# A minibinder against limonene-1,2-epoxide hydrolase

A tryptophan, surrounded by leucines and prolines, is the most distinctive residue of this site on limonene-1,2-epoxide hydrolase from Actinomycetes. The binder is a helical protein of 68 residues. Every structure and binding outcome described here is computed rather than measured.

Target sequence: MSAEIEVVHRFLGRLQEMDAAGAVDLCADDVIYQNVPLPAARGRKAVRRQLRAMTRLGTGFEVEMVNIAANGPVVLTERVDVLRRKNFSMEFWVCGTFEVRDGKIVLWRDYFDWPTFLASGVRGAGRAAMGAVARRRAAR

Starting binder: GFSEEEKKESLKAIKKIFKQLAEHPLFSKKVEKVEKKYSDKELIKMYEKANEEGLPQPFFPLLFPLEP

Binder helix 1 lies along the target's Pro37, Leu38, Trp114 and Pro115, while helix 4 reaches the target's Asn35, Gln50 and Leu118. Swaps are always in the binder. Each mutant is made from, and compared with, the best design so far, called the template.

## Around the target's Trp114

The first mutant is I17W, in helix 1, where Ile17 packs against the target's Pro37, Leu38 and Trp114. If the binder undergoes this swap, the complex is predicted to form far less readily. No reliable pose emerges, perhaps because the indole ring is too large for the space that isoleucine fills.

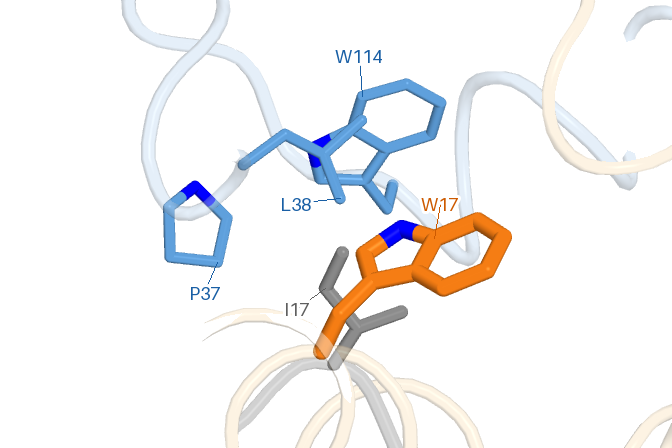
I17W with target Pro37, Leu38 and Trp114, showing the old side chain in gray, the new one in orange and target residues in blue. The close-ups each come from a single predicted structure, whose polar contacts are dashed; the text goes by what most predictions agree on, which may be fewer bonds.

Q57F sits in helix 4. Gln57 hydrogen-bonds to the target's Asn35, Pro39 backbone and Gln50, and lies against Leu38. The predicted affinity improves, and this mutant becomes the template. In a shifted pose, Phe57 packs on the target's Leu38 and Trp114. Binder Phe60 gains target Leu118, and Phe64 and Pro65 reach target Val122, while Pro56 and Pro58 give up some contacts. The added nonpolar burial seems to outweigh the lost hydrogen bonds.

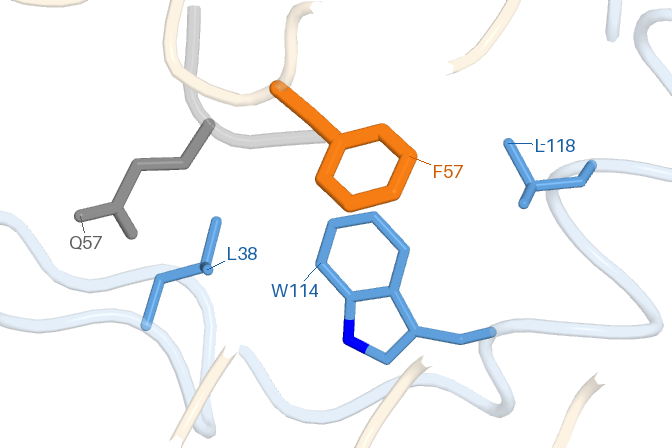
Q57F with target Leu38, Trp114 and Leu118, the earlier binder overlaid on the new pose.

P65V replaces the helix 4 proline that now touches the target's Val122. The prediction is that it strongly disfavors complex formation. The mutant has no dependable pose, and the contacts do not explain why valine fares poorly in this template.

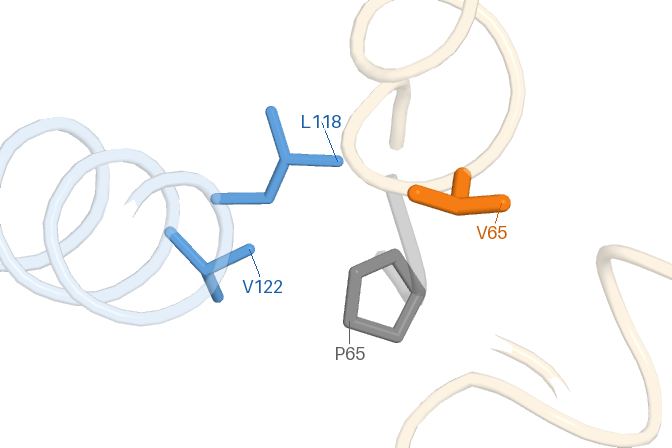
P65V with target Leu118 and Val122, overlaid on the template's pose.

## Along the target's Pro37 to Pro39 loop

The next mutant combines S10I and K16W in helix 1 with P56H in helix 4. Ser10 grazes the target's Pro39, Lys16 rests on Pro37, and Pro56 brushes Asn35, Leu38 and Gln50. With these swaps, the modelled hold on the target loosens greatly. Yet Ile10 packs on target Pro39, Trp16 keeps Pro37, and His56 meets Tyr33 and Gln50 and hydrogen-bonds to Asn35. Binder Phe27 loses target Pro115, but the contacts hardly account for so large a drop.

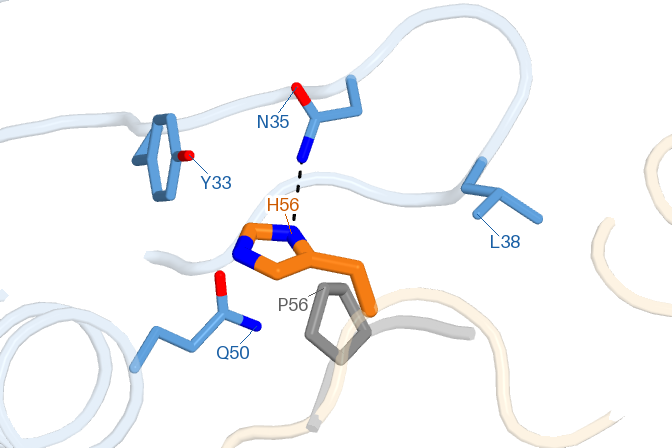
P56H with target Tyr33, Asn35, Leu38 and Gln50.

K16M, L21I and G54Y come together. Lys16 touches the target's Pro37, Leu21 in helix 1 covers Pro115 and Leu118, and the loop residue Gly54 skims Arg49, Gln50 and Ala53. Seemingly, this mutant's computed affinity is far lower than the template's, and its placement is uncertain. Branching near the backbone at 21 or bulk at 54 could spoil the fit, though neither is tested alone.

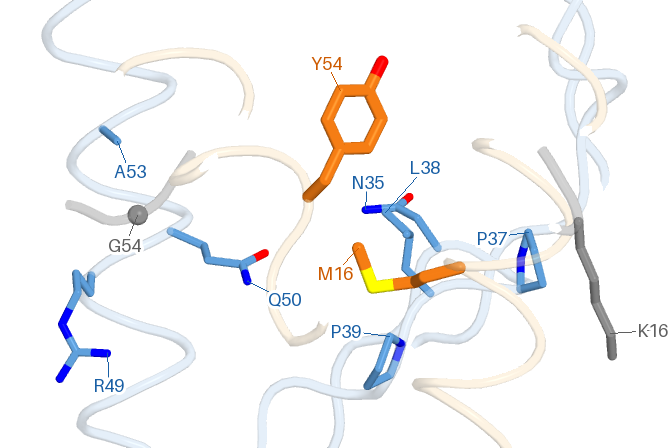
G54Y and K16M with target Asn35, Pro37, Leu38, Pro39, Arg49, Gln50 and Ala53, overlaid on the template's pose.

Another mutant carries I17A, Q20I and F57L. Ile17 and Phe57 both contact the target's Leu38 and Trp114, and Gln20 in helix 1 lies on Pro115. The predicted verdict is sharply reduced binding, with no trustworthy pose. Shrinking two side chains over the same patch may leave it poorly covered, but the three effects cannot be separated here.

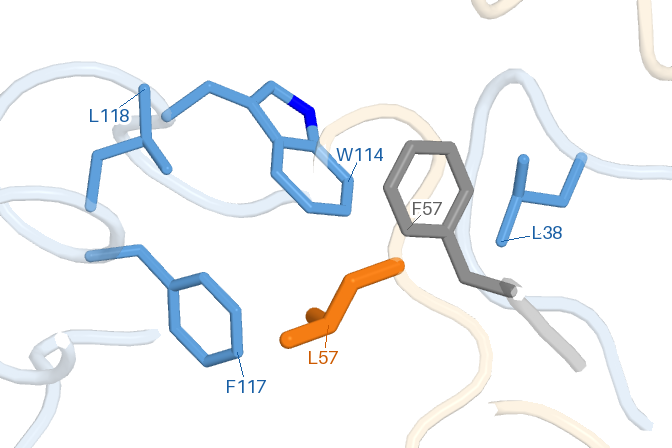
F57L with target Leu38, Trp114, Phe117 and Leu118.

## The face around the target's Leu118

F57L, P61F and P65V all fall in helix 4. Phe57 lies on the target's Leu38 and Trp114, Pro61 has no consistent partner, and Pro65 touches Val122. If the binder undergoes all three, the complex is expected to form more readily, so they pass into the template.

The pose moves. Leu57 only grazes target Leu38 and Gln50, while Phe61 packs on Leu38, Trp114 and Leu118, and Val65 on Leu118 and Val122. Binder Pro56 and Pro58 recover contacts, while Phe27, Tyr47 and Phe60 each lose one. Phe61 plausibly takes over the aromatic role of Phe57, although no swap earns individual credit. P65V, so costly alone, evidently depends on its neighbors.

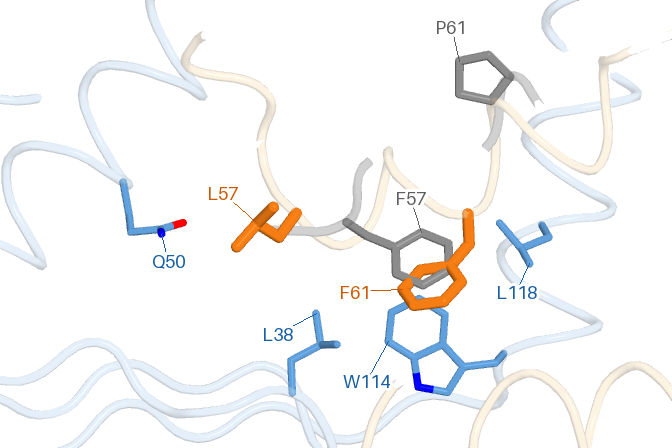
F57L and P61F with target Leu38, Gln50, Trp114 and Leu118.

L21F changes the helix 1 leucine over the target's Pro115 and Leu118. Predicted affinity declines steeply from the template's, and the model cannot place the binder with confidence. A rigid ring may fit this spot less well than leucine does.

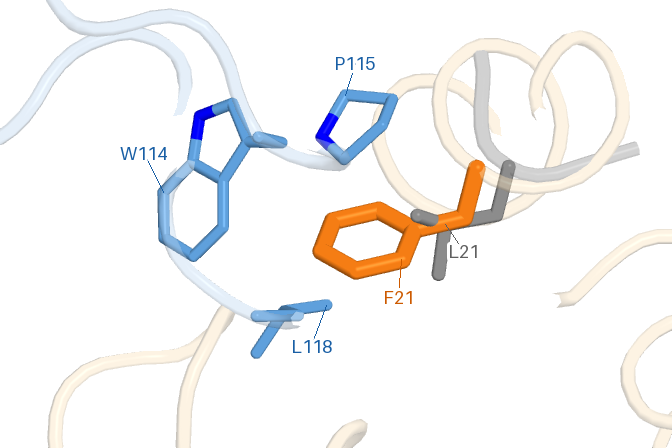
L21F with target Trp114, Pro115 and Leu118, overlaid on the template's pose.

E5K reverses a charge early in helix 1, where Glu5 makes no lasting target contact. By prediction, it leaves complex formation about the same, and the template stays. Lys5 finds no partner either. Backbone hydrogen bonds from binder Asn51 and Glu52 to target Arg49 disappear, which suggests that they contribute little.

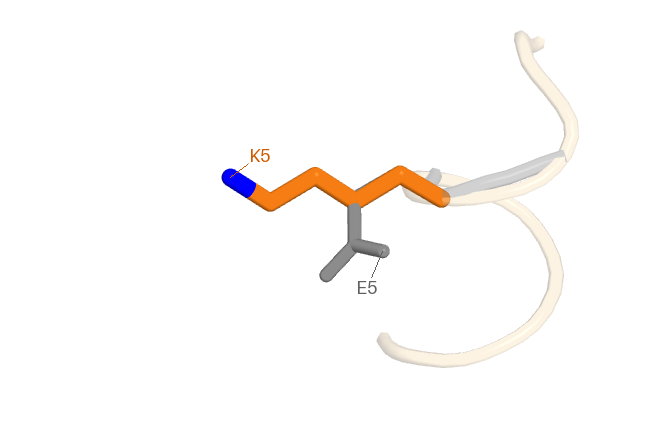
E5K, with no target residue close enough to draw.

K16V, F61A and V65L follow. Lys16 rests on the target's Pro37, Phe61 spans Leu38, Trp114 and Leu118, and Val65 meets Leu118 and Val122. With this set, the predicted hold weakens drastically, and no convincing pose remains. Removing the ring at 61 is a plausible cause, but the other swaps may share in it.

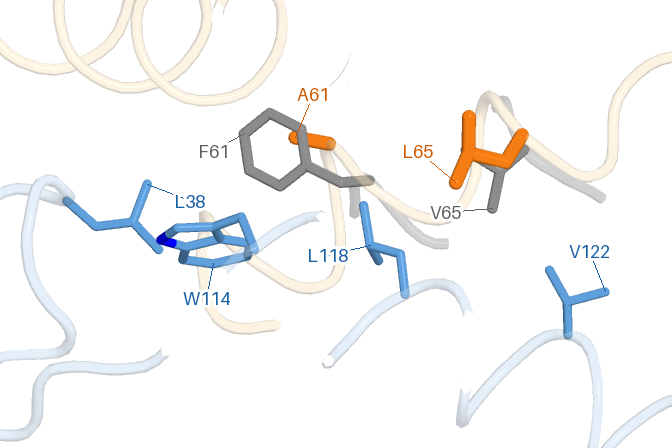
F61A and V65L with target Leu38, Trp114, Leu118 and Val122, overlaid on the template's pose.

## The binder's loops and their neighbors

I17A is now joined by two loop swaps, F27L and S39D. Ile17 sits on the target's Pro37, Leu38 and Trp114, Phe27 covers Pro115, Leu118 and Ala119, and Ser39 has no regular contact. This mutant's modelled affinity appears far lower than the template's, and its pose is unresolved. Trimming two nonpolar side chains probably costs packing.

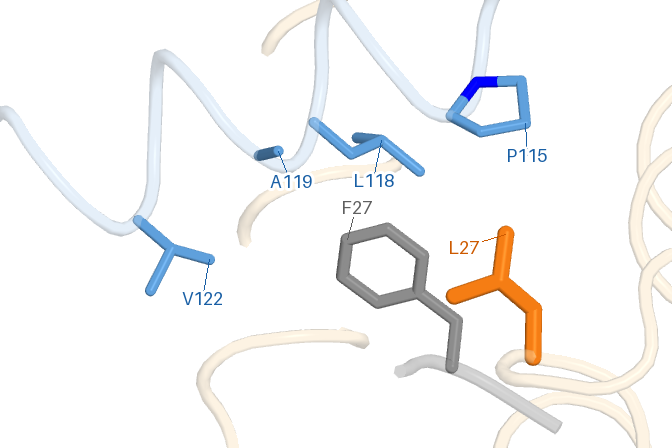
F27L with target Pro115, Leu118, Ala119 and Val122.

The next mutant has L26H, L55G and L57S. In the loops, Leu26 packs on the target's Ala119 and Leu55 grazes the target's Leu57. The binder's own Leu57 brushes target Leu38 and Gln50. The computed verdict is reduced binding. His26 loses steady contact, Gly55 and Ser57 make only glancing ones, and binder Asn51, Pro56 and Phe59 each lose a partner. Giving up three leucines likely thins the nonpolar rim.

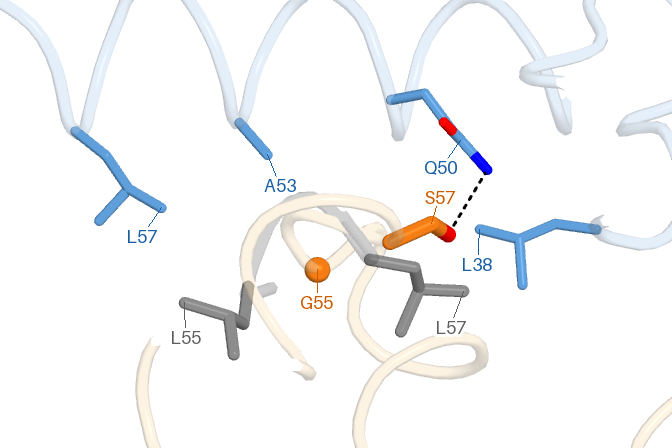
L57S and L55G with target Leu38, Gln50, Ala53 and Leu57.

P58L alters a helix 4 proline that packs against the target's Asn35, Leu38, Trp114 and Phe117. If the binder undergoes it, the complex is predicted to form more readily, and this mutant becomes the template. Leu58 itself makes no steady contact. The pose shifts so that binder Leu26 and Phe27 reach target Val122 and Leu55 packs on target Ala53, while Asn51 and Pro56 lose contacts. The benefit seems indirect, perhaps because removing proline's backbone constraint lets the helix settle differently.

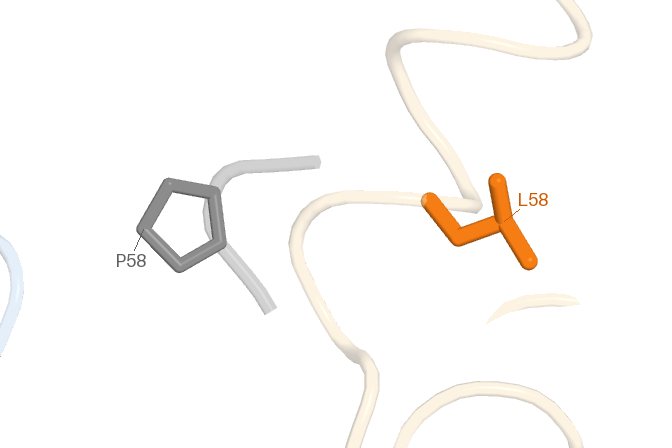
P58L, the earlier binder overlaid on the new pose, with no target residue close enough to draw.

## Helix 1 at the target's Pro37

I17A is tried alone, cutting back the side chain that touches the target's Pro37, Leu38 and Trp114. Predicted affinity falls far below the template's, with no credible pose. Alanine probably leaves a gap between these residues, which could also account for both earlier mutants carrying this swap.

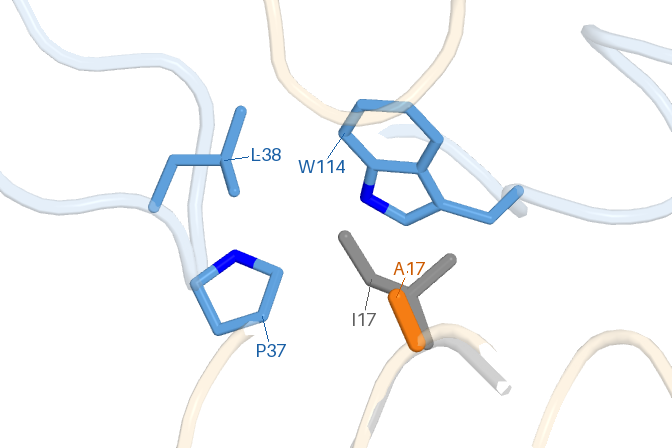
I17A with target Pro37, Leu38 and Trp114, overlaid on the template's pose.

K16M, also alone, replaces the lysine resting on the target's Pro37. It is expected to leave complex formation essentially unaffected, and the template is retained. Met16 keeps the contact, suggesting that the aliphatic stretch of the side chain matters more than its charge.

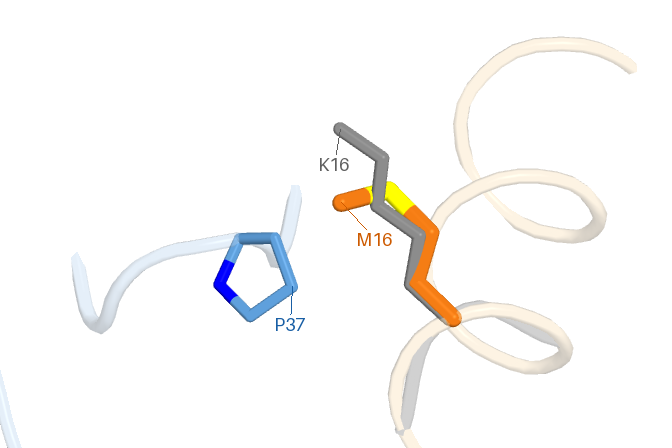
K16M with target Pro37.

I17T puts a small polar residue in place of the isoleucine against the target's Pro37, Leu38 and Trp114. With it, the computed hold loosens severely, and the pose is again indeterminate. Threonine keeps isoleucine's branching, but it is shorter and would bring a hydroxyl into nonpolar surroundings.

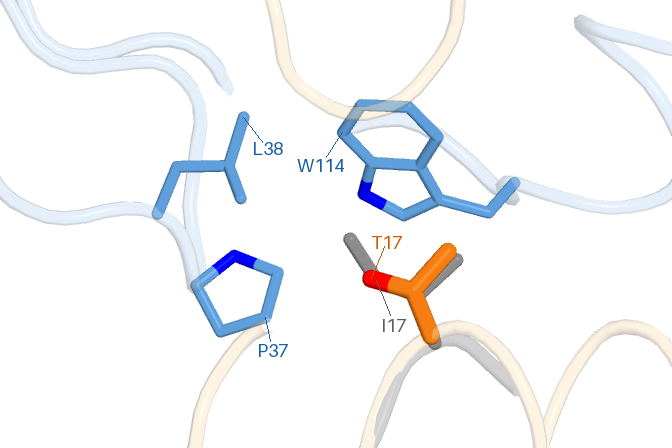
I17T with target Pro37, Leu38 and Trp114, overlaid on the template's pose.

## What the target wants

The best design is the P58L mutant, which differs from the start by Q57L, P58L, P61F and P65V. It is predicted to bind far better than the starting binder, and its interface is modelled with confidence.

Final binder: GFSEEEKKESLKAIKKIFKQLAEHPLFSKKVEKVEKKYSDKELIKMYEKANEEGLPLLFFFLLFVLEP

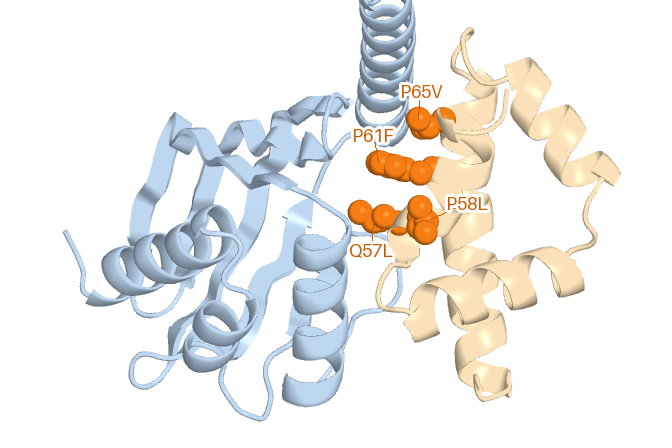
The final complex, with the target in pale blue, the binder in pale orange and the changed side chains as orange spheres.

The predictions favor nonpolar coverage of the target's Leu38, Trp114, Pro115 and Leu118, extending to Val122. Binder position 17 calls for a medium-sized hydrophobic side chain, with isoleucine preferred to tryptophan, alanine and threonine. Leucine at 21 is favored over phenylalanine, and Leu26 and Phe27 cover the target's Ala119 and Val122.

In helix 4, the favored arrangement has Leu57 on target Trp114, Phe60 on Leu38, Trp114 and Leu118, Phe61 on Met90, Phe117 and Leu118, and Val65 on Leu118, Gly121 and Val122. The residues at 57, 61 and 65 are supported as a set, and leucine is preferred to proline at 58. Position 16 accepts lysine or methionine, and the charge at 5 matters little.

The predictions argue against resizing Ile17, enlarging Leu21, stripping several leucines from the rim, or assuming that an extra hydrogen bond or contact will improve the fit.